Substitutions in an antibody Fv against an ankyrin repeat protein

The target is an ankyrin repeat protein, or possibly one domain of it: MEKSEKERVKELLIATKYGVSASEIPIIIQVSQERGLTIIKQLIADGEDVHALGAGENPEELVLYSIGSIDDSITQYE

The starting Fv, numbered sequentially along each chain, is: VH: QVQLVQSGAEVKKPGASVKVSCKGSGYTFSKSVIHWVRQAPGQRLEWIGEILAIFNIKKYNQKFKGRVTLTVDISASTAYMELSSLRSEDTAVYYCARQGLSFLDRDAIWGQGTLVTVSS VL: DVVMTQSPLSLPVTPGEPASISCRSSQSLLVPYGLNHLNWYLQKPGQSPQLLIYGGSNRASGVPDRFSGSGSGTDFTLKISRVEAEDVGVYYCMQDRQDPPTFGQGTKVEIK

Predicted starting complex, target first:
């Protein structure tokens, strides 16, 4: 069964352990980087819990997208 | 050529601390996950924790809660694992391993290991 | 924690013959895109572990094609089509689907 580009991006963002960068999207699911970023914006508008770790002004910075938080800097198990 | 070089063997008394270093070369250190794993004699490999270098995000195996601190020095391409309140059961070879942050890049390169001996 | 169970724990082999190692996980390791978060390592005597197979079936860089991984979900197999003397050591499966990553008991492969 063939899934839409939007469904494939959403599933990837849910499945990732460390998040996924925009440049990885074409390699993993064969959706262009530009189209992948557009879909991520659509998911945010839909109310999905999208996180962008490392987001900044510099387009060369590493930014990792996920649905659900991957920011674990203060997570400790007691 | 990707390479991880760890600090040398340590002998410690119970209650002391040890800090093991792991220096990387041949890859972009900041875009890496550095894992720490140990192997006590005759035991399974045991994951201690990981640090996502550029983000300074840390996860610890709950078994080591409160005794392990992971840090990185990105400018020196070096990761550190400090284990405190040492017990004889902590005698093991401690490994660091580098993995890329890519979902599909699961290749892992391991350091040579650091023997830590905890003896009275 | 996900429990990883290997069999056999000891595997004496004759060079030139095939060998097979089984790994079972207590939970499914499958993620979308057909990937399984199941890895195989070889620790040769006196060395650190080296990755052989990742994602259930993908050979790591530089690993000979006599090594292959198969299986999905909870059942995985590492096969060596023709064992060579340099293949001795302890083989581990490892899951990295769920924290903490966990290893199997190891399978010691030795020449009989």
């Amino acid at each position: 069964m063939e899934k839409s580009e939007k469904e494939r991006v959403k599933e990837l963002l849910i499945a990732t352990k460390y998040g996924v960068s925009a440049s990885e999207i074409p390699i993993i699911i064969q959706v262009s980087q530009e189209r992948g970023l557009t879909i991520i914006k659509q998911l945010i508008a839909d109310g999905e819990d999208v996180h962008a770790l490392g987001a900044g002004e510099n387009p060369e910075e590493l930014v990792l997208y996920s649905i659900g938080s991957i920011d674990d800097s203060i997570t400790q198990y007691e | 050529q990707v390479q991880l070089v760890q600090s040398g063997a340590e002998v410690k008394k119970p209650g002391a601390s040890v800090k093991v270093s792991c220096k990387g070369s041949g890859y972009t250190f900041s875009k890496s996950v550095i894992h720490w794993v140990r192997q006590a004699p005759g035991q399974r490999l045991e994951w201690i924790g990981e640090i996502l270098a550029i983000f300074n995000i840390k996860k610890y195996n709950q078994k080591f809660k409160g005794r392990v601190t992971l840090t990185v020095d990105i400018s020196a391409s070096t990761a550190y694992m400090e284990l405190s309140s040492l017990r004889s059961e902590d005698t093991a070879v401690y490994y660091c391993a580098r993995q890329g942050l890519s979902f599909l890049d699961r290749d892992a390169i391991w350091g040579q290991g650091t023997l830590v001996t905890v003896s009275s | 924690d996900v429990v990883m169970t290997q069999s056999p724990l000891s595997l004496p082999v004759t060079p030139g013959e095939p060998a097979s190692i089984s790994c079972r996980s207590s939970q499914s390791l499958l993620v979308p895109y057909g990937l399984n978060h199941l890895n195989w390592y070889l620790q040769k005597p006196g060395q650190s572990p080296q990755l052989l197979i990742y994602g259930g079936s993908n050979r790591a860089s530089g690993v000979p094609d006599r090594f292959s991984g198969s299986g999905s979900g909870t059942d995985f197999t590492l096969k060596i089509s023709r064992v060579e003397a340099e293949d001795v050591g302890v083989y581990y499966c490892m899951q990295d689907r769920q924290d903490p990553p966990t290893f199997g008991q190891g399978t010691k492969v030795e020449i009989k």

All structures and effects on binding described here are a prediction model's estimates, presumably reasonable but never measured.

Round 1. The heavy chain takes F to Y at position 55 and K to T at position 58 in CDR-H2, and S to E at position 102 in CDR-H3. Predicted affinity increases, and the variant becomes the incumbent. Y55 stays against target L53 and G54 but trades packing on L62 and L64 for a hydrogen bond to the L62 backbone. E102 replaces serine's hydrogen bond to target E24 with one to S21, and lies against L62 and the like-charged E24. Position 58 makes no lasting contact either way. The pose also shifts, so the gain has no clear single source.

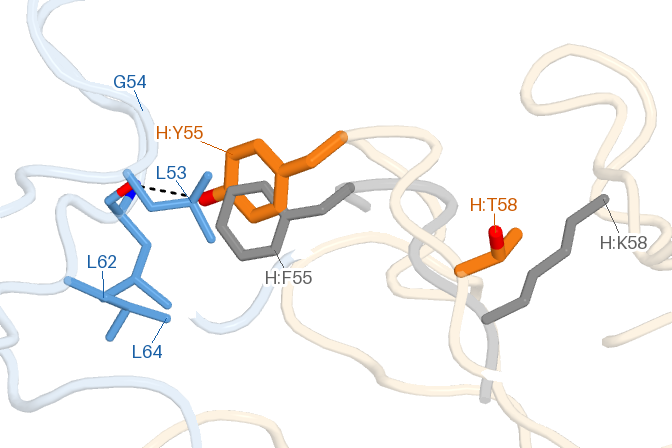
Heavy-chain F to Y at position 55 and K to T at position 58, with old side chains gray, new ones orange, and target L53, G54, L62 and L64 blue. The close-ups each come from a single predicted structure, whose polar contacts are dashed; some don't hold up in repeat predictions, and the text doesn't count them.

Round 2. With heavy-chain L to H at position 52 and I to T at position 57, both in CDR-H2, predicted affinity decreases. H52 only grazes target Y18, against which leucine packs, and T57 loses isoleucine's faint contact with target L53 and I70. Heavy-chain L101 also leaves Y18, suggesting a cost to thinning the nonpolar cover around that ring. The incumbent stands.

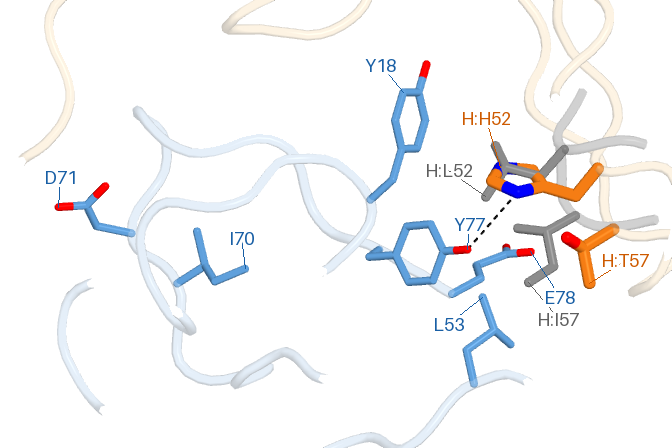
Heavy-chain L to H at position 52 and I to T at position 57, with target Y18, L53 and I70.

Round 3. Heavy-chain L to D at position 104 and R to N at position 106, in CDR-H3, accompany light-chain Y to P at position 33 in CDR-L1. Predicted affinity decreases sharply, and all are discarded. The variant cannot be placed reliably, so its contacts are unknown. In the incumbent, L104 rests on target E24, I27 and I28, R106 on target Y18, and Y33 on target E11, L12 and I29. Smaller replacements plausibly forfeit much of this packing.

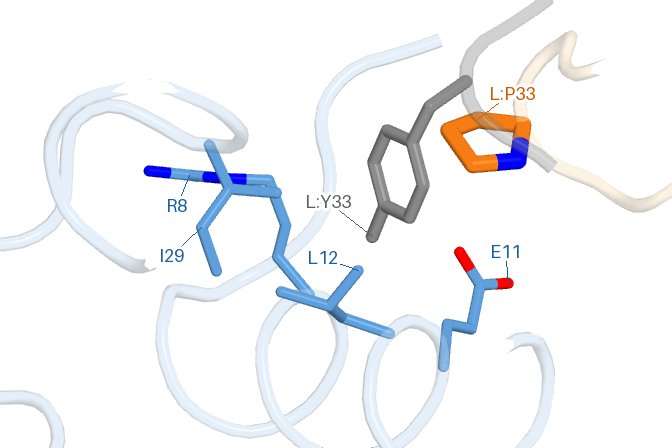
Light-chain Y to P at position 33, laid onto the incumbent's pose, with target R8, E11, L12 and I29.

Round 4. The substitutions are heavy-chain E to R at position 50 and Y to T at position 55, in CDR-H2. The pair decreases predicted affinity and is dropped. R50 keeps a hydrogen bond to target Y18 and adds a salt bridge to D71, but brings positive charge close to K17. T55 retains target L53 while losing G54 and the bond to the L62 backbone. Either repulsion or the missing ring could outweigh the salt bridge.

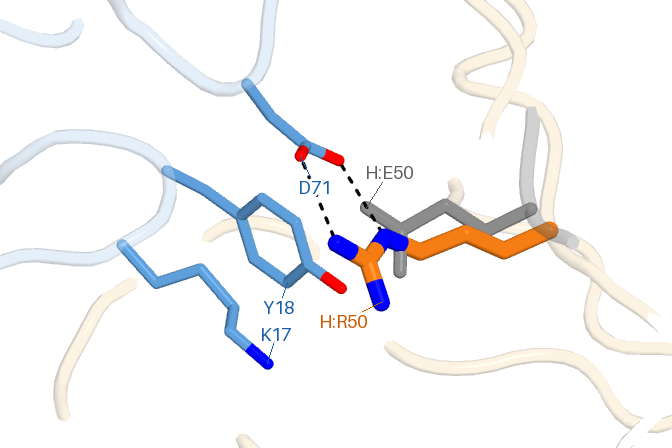
Heavy-chain E to R at position 50, with target K17, Y18 and D71.

Round 5. Heavy-chain I to K at position 57 in CDR-H2 is paired with L to F at position 104 in CDR-H3. Predicted affinity decreases, leaving the incumbent in place. K57 reaches target Y77. F104 keeps its backbone hydrogen bond to target E24 but packs only against I28, whereas leucine also covers E24 and I27. Heavy-chain F103 and light-chain Y33 both lose target L12. A flat ring may fit this helical surface less well than leucine.

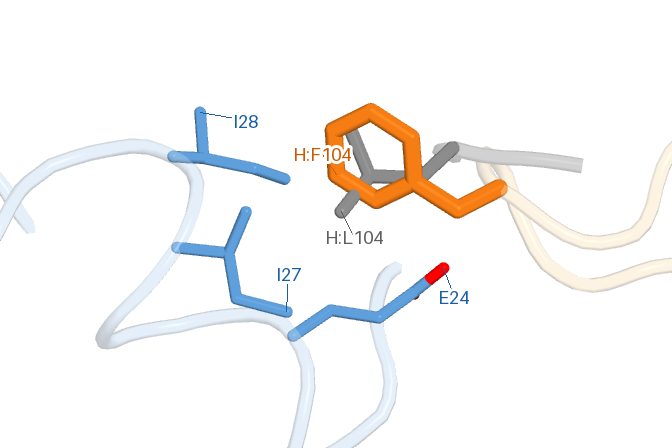
Heavy-chain L to F at position 104, with target E24, I27 and I28.

Round 6. Alone, heavy-chain K to N at position 31 in CDR-H1 leaves predicted affinity essentially unchanged. Both side chains lie against target L62, and asparagine adds a hydrogen bond to its backbone. That bond may only repay the cost of displacing water. The incumbent keeps K31.

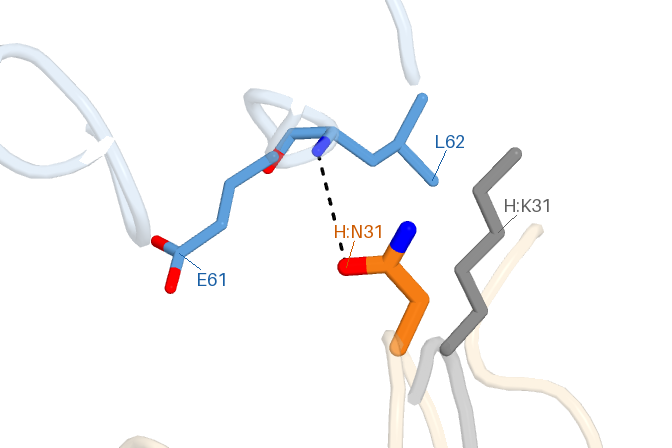
Heavy-chain K to N at position 31, with target E61 and L62.

Round 7. This round combines heavy-chain Y to R at position 55, heavy-chain F to Y at position 103 in CDR-H3, and light-chain Y to F at position 33. Predicted affinity holds about level, and none is adopted. R55 retains only target L53, while Y103 adds target V20 to phenylalanine's contacts with L12, T16 and I28. F33 gives up hydrogen bonds to target R8 and E11 but gains packing on R8 and I28. Gains and losses may cancel.

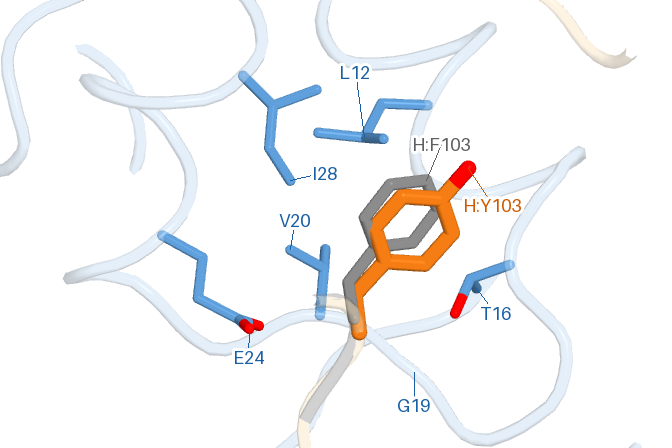
Heavy-chain F to Y at position 103, with target L12, T16, V20, E24 and I28.

Round 8. The heavy chain receives I to K at position 54 in CDR-H2, with L to V at position 101 and R to F at position 106 in CDR-H3. A decrease in predicted affinity follows, and the incumbent stays. In the incumbent, I54 merely brushes target E61, whereas L101 and R106 both meet target Y18, and L101 also meets L64. Disturbed packing around Y18 is a possible cause, but the variant's pose is too uncertain to confirm it.

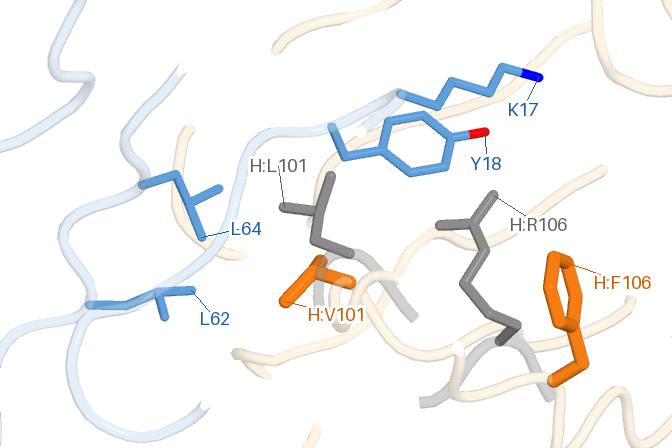
Heavy-chain L to V at position 101 and R to F at position 106, with target K17, Y18, L62 and L64.

Round 9. The heavy-chain substitutions are V to W at position 33 in CDR-H1, K to Y at position 59 in CDR-H2, and R to M at position 106. Predicted affinity decreases steeply, and the set is rejected. In the incumbent, V33 and R106 touch target Y18, and K59 touches target I70. Tryptophan may crowd Y18, although no dependable pose emerges to show this.

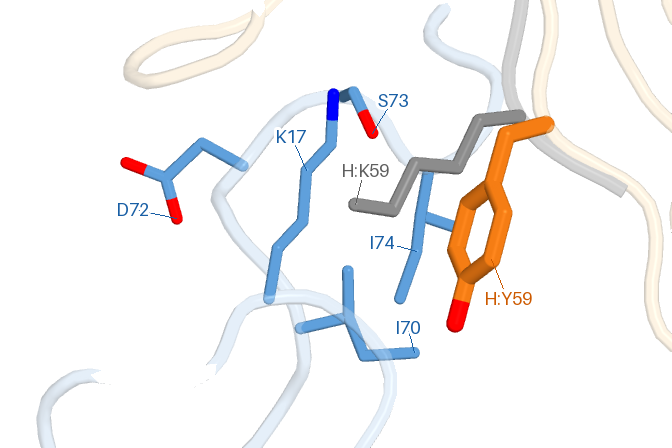
Heavy-chain K to Y at position 59, with target K17, I70, S73 and I74.

Round 10. Heavy-chain K to Q at position 31 and E to R at position 102 join light-chain Y to F at position 33. There is no appreciable change in predicted affinity, so the incumbent remains. Q31 still meets target L62, and F33 preserves tyrosine's packing without its hydrogen bonds. R102, like glutamate, bonds to target S21 and lies against E24 and L62. Reversing the charge beside E24 brings no evident benefit, suggesting that reach and hydrogen bonding matter more there.

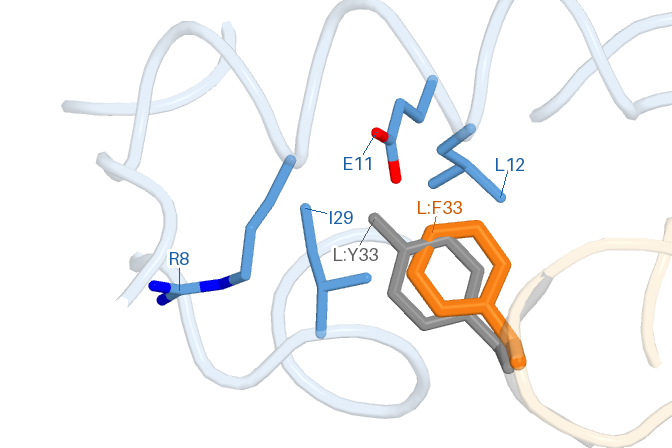
Light-chain Y to F at position 33, with target R8, E11, L12 and I29.

Round 11. Heavy-chain K to N at position 31 returns alongside light-chain H to Y at position 37 in CDR-L1. Together they increase predicted affinity and enter the incumbent. N31 stays on target L62. Where histidine only skims target A15, Y37 hydrogen-bonds to the backbone of A15 and K17 and packs against K17. Elsewhere, heavy-chain F103 loses target L12 and I28. Since N31 alone is neutral in round 6, the longer reach of Y37 probably supplies the gain.

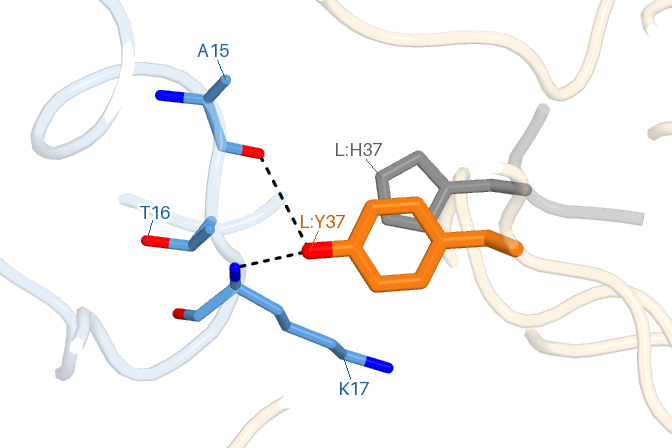
Light-chain H to Y at position 37, with target A15, T16 and K17.

Round 12. When heavy-chain L to W at position 104 is combined with light-chain Y to K at position 33, predicted affinity decreases. W104 gains target S23 but loses I28 and the backbone hydrogen bond to E24. K33 hardly reaches target R8 and I29 and lacks tyrosine's contact with E11. The pose shifts, and either substitution could be responsible. Neither is kept.

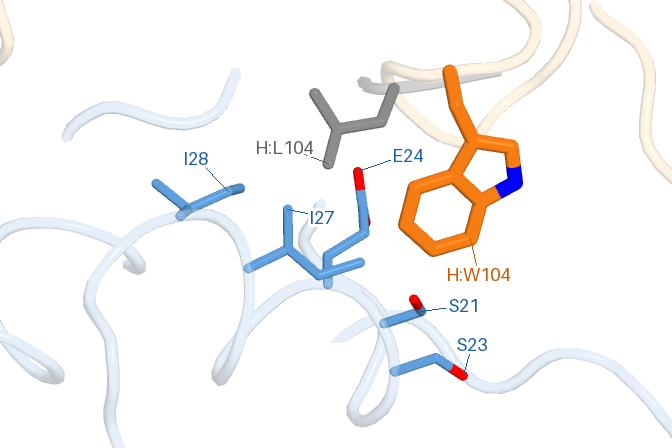
Heavy-chain L to W at position 104, with target S23, E24, I27 and I28.

Round 13. Heavy-chain F to Y at position 103 is now made alone. Predicted affinity increases, and Y103 joins the incumbent. Both residues hydrogen-bond through their backbone to target E24, and light-chain Y37 loses its bond to target A15. The gain belongs to this substitution, but the contacts do not explain it.

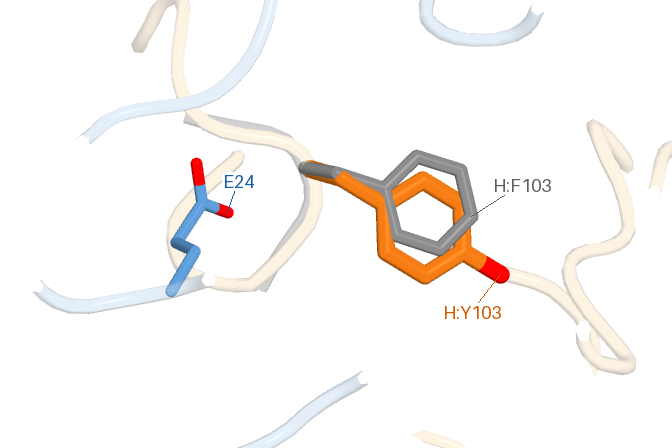
Heavy-chain F to Y at position 103, with target E24.

Round 14. Light-chain Y to F at position 33, made by itself, leaves predicted affinity about the same. F33 loses the hydrogen bond to target E11 and adds L12 and I28 to its packing on R8, E11 and I29. The ring therefore appears more important than the hydroxyl, consistent with rounds 7 and 10. The incumbent retains Y33.

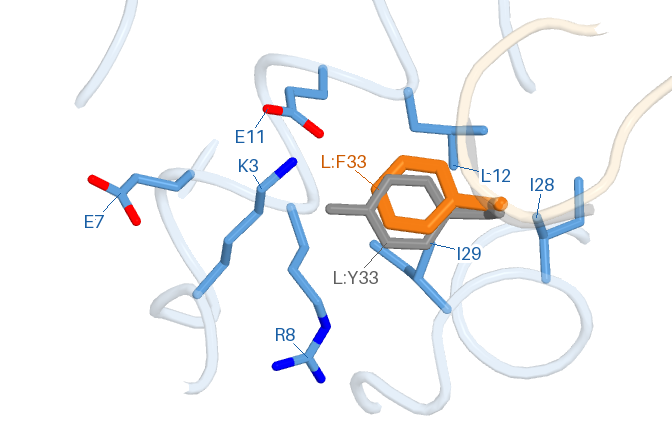
Light-chain Y to F at position 33, with target R8, E11, L12, I28 and I29.

Round 15. The light chain takes Y to F at position 37 in CDR-L1 and R to L at position 97 in CDR-L3. Predicted affinity decreases, and the incumbent holds. F37 cannot make tyrosine's hydrogen bond to the target K17 backbone and only grazes A15, T16 and K17. L97 loses arginine's marginal contact with target I74 and Y77, and light-chain P32 leaves A15. The missing hydroxyl is the likelier cause, although it is not tested alone.

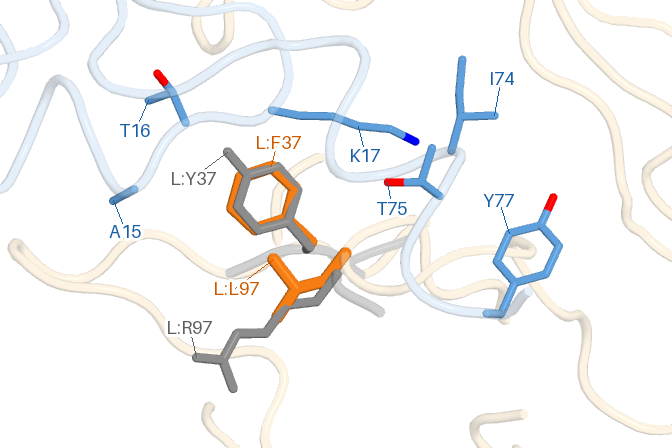
Light-chain Y to F at position 37 and R to L at position 97, with target A15, K17, I74 and Y77.

The best design overall is the incumbent from round 13: VH: QVQLVQSGAEVKKPGASVKVSCKGSGYTFSNSVIHWVRQAPGQRLEWIGEILAIYNITKYNQKFKGRVTLTVDISASTAYMELSSLRSEDTAVYYCARQGLEYLDRDAIWGQGTLVTVSS VL: DVVMTQSPLSLPVTPGEPASISCRSSQSLLVPYGLNYLNWYLQKPGQSPQLLIYGGSNRASGVPDRFSGSGSGTDFTLKISRVEAEDVGVYYCMQDRQDPPTFGQGTKVEIK

It carries heavy-chain N31, Y55, T58, E102 and Y103 and light-chain Y37. Its predicted affinity is far above that of the starting Fv, and its interface is modelled with moderate confidence.

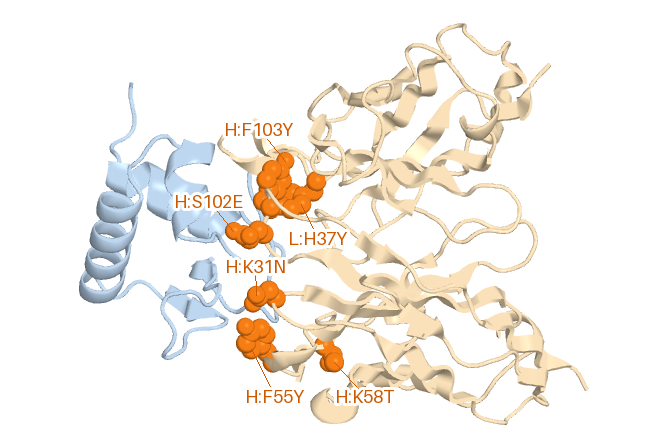
The whole final complex, with the target pale blue, the binder pale orange, and side chains that differ from the start as orange spheres.

The predictions favor a binder that surrounds the target loop bearing K17 and Y18. Heavy-chain V33, L52 and L101 give Y18 aliphatic cover, heavy-chain E50 gives it a hydrogen bond, and light-chain Y37 reaches the K17 backbone, apparently through its hydroxyl. Along the target helices, they favor tyrosine at heavy-chain 103, leucine at heavy-chain 104 against E24, I27 and I28, and tyrosine or phenylalanine at light-chain 33 against R8, E11 and I29. Heavy-chain Y55 suits target L53 and G54, although arginine is tolerated in one combination. Heavy-chain 102 appears to accept a long polar side chain of either charge that reaches target S21, and heavy-chain 31 accepts several polar residues.

The predictions disfavor variants that disturb the cover around target Y18, place arginine at heavy-chain 50 near target K17, or replace heavy-chain L104 or R106. The same holds for removing the ring at light-chain 33 or the hydroxyl at light-chain 37. Each of these cautions rests on combined substitutions, so the individual costs remain uncertain.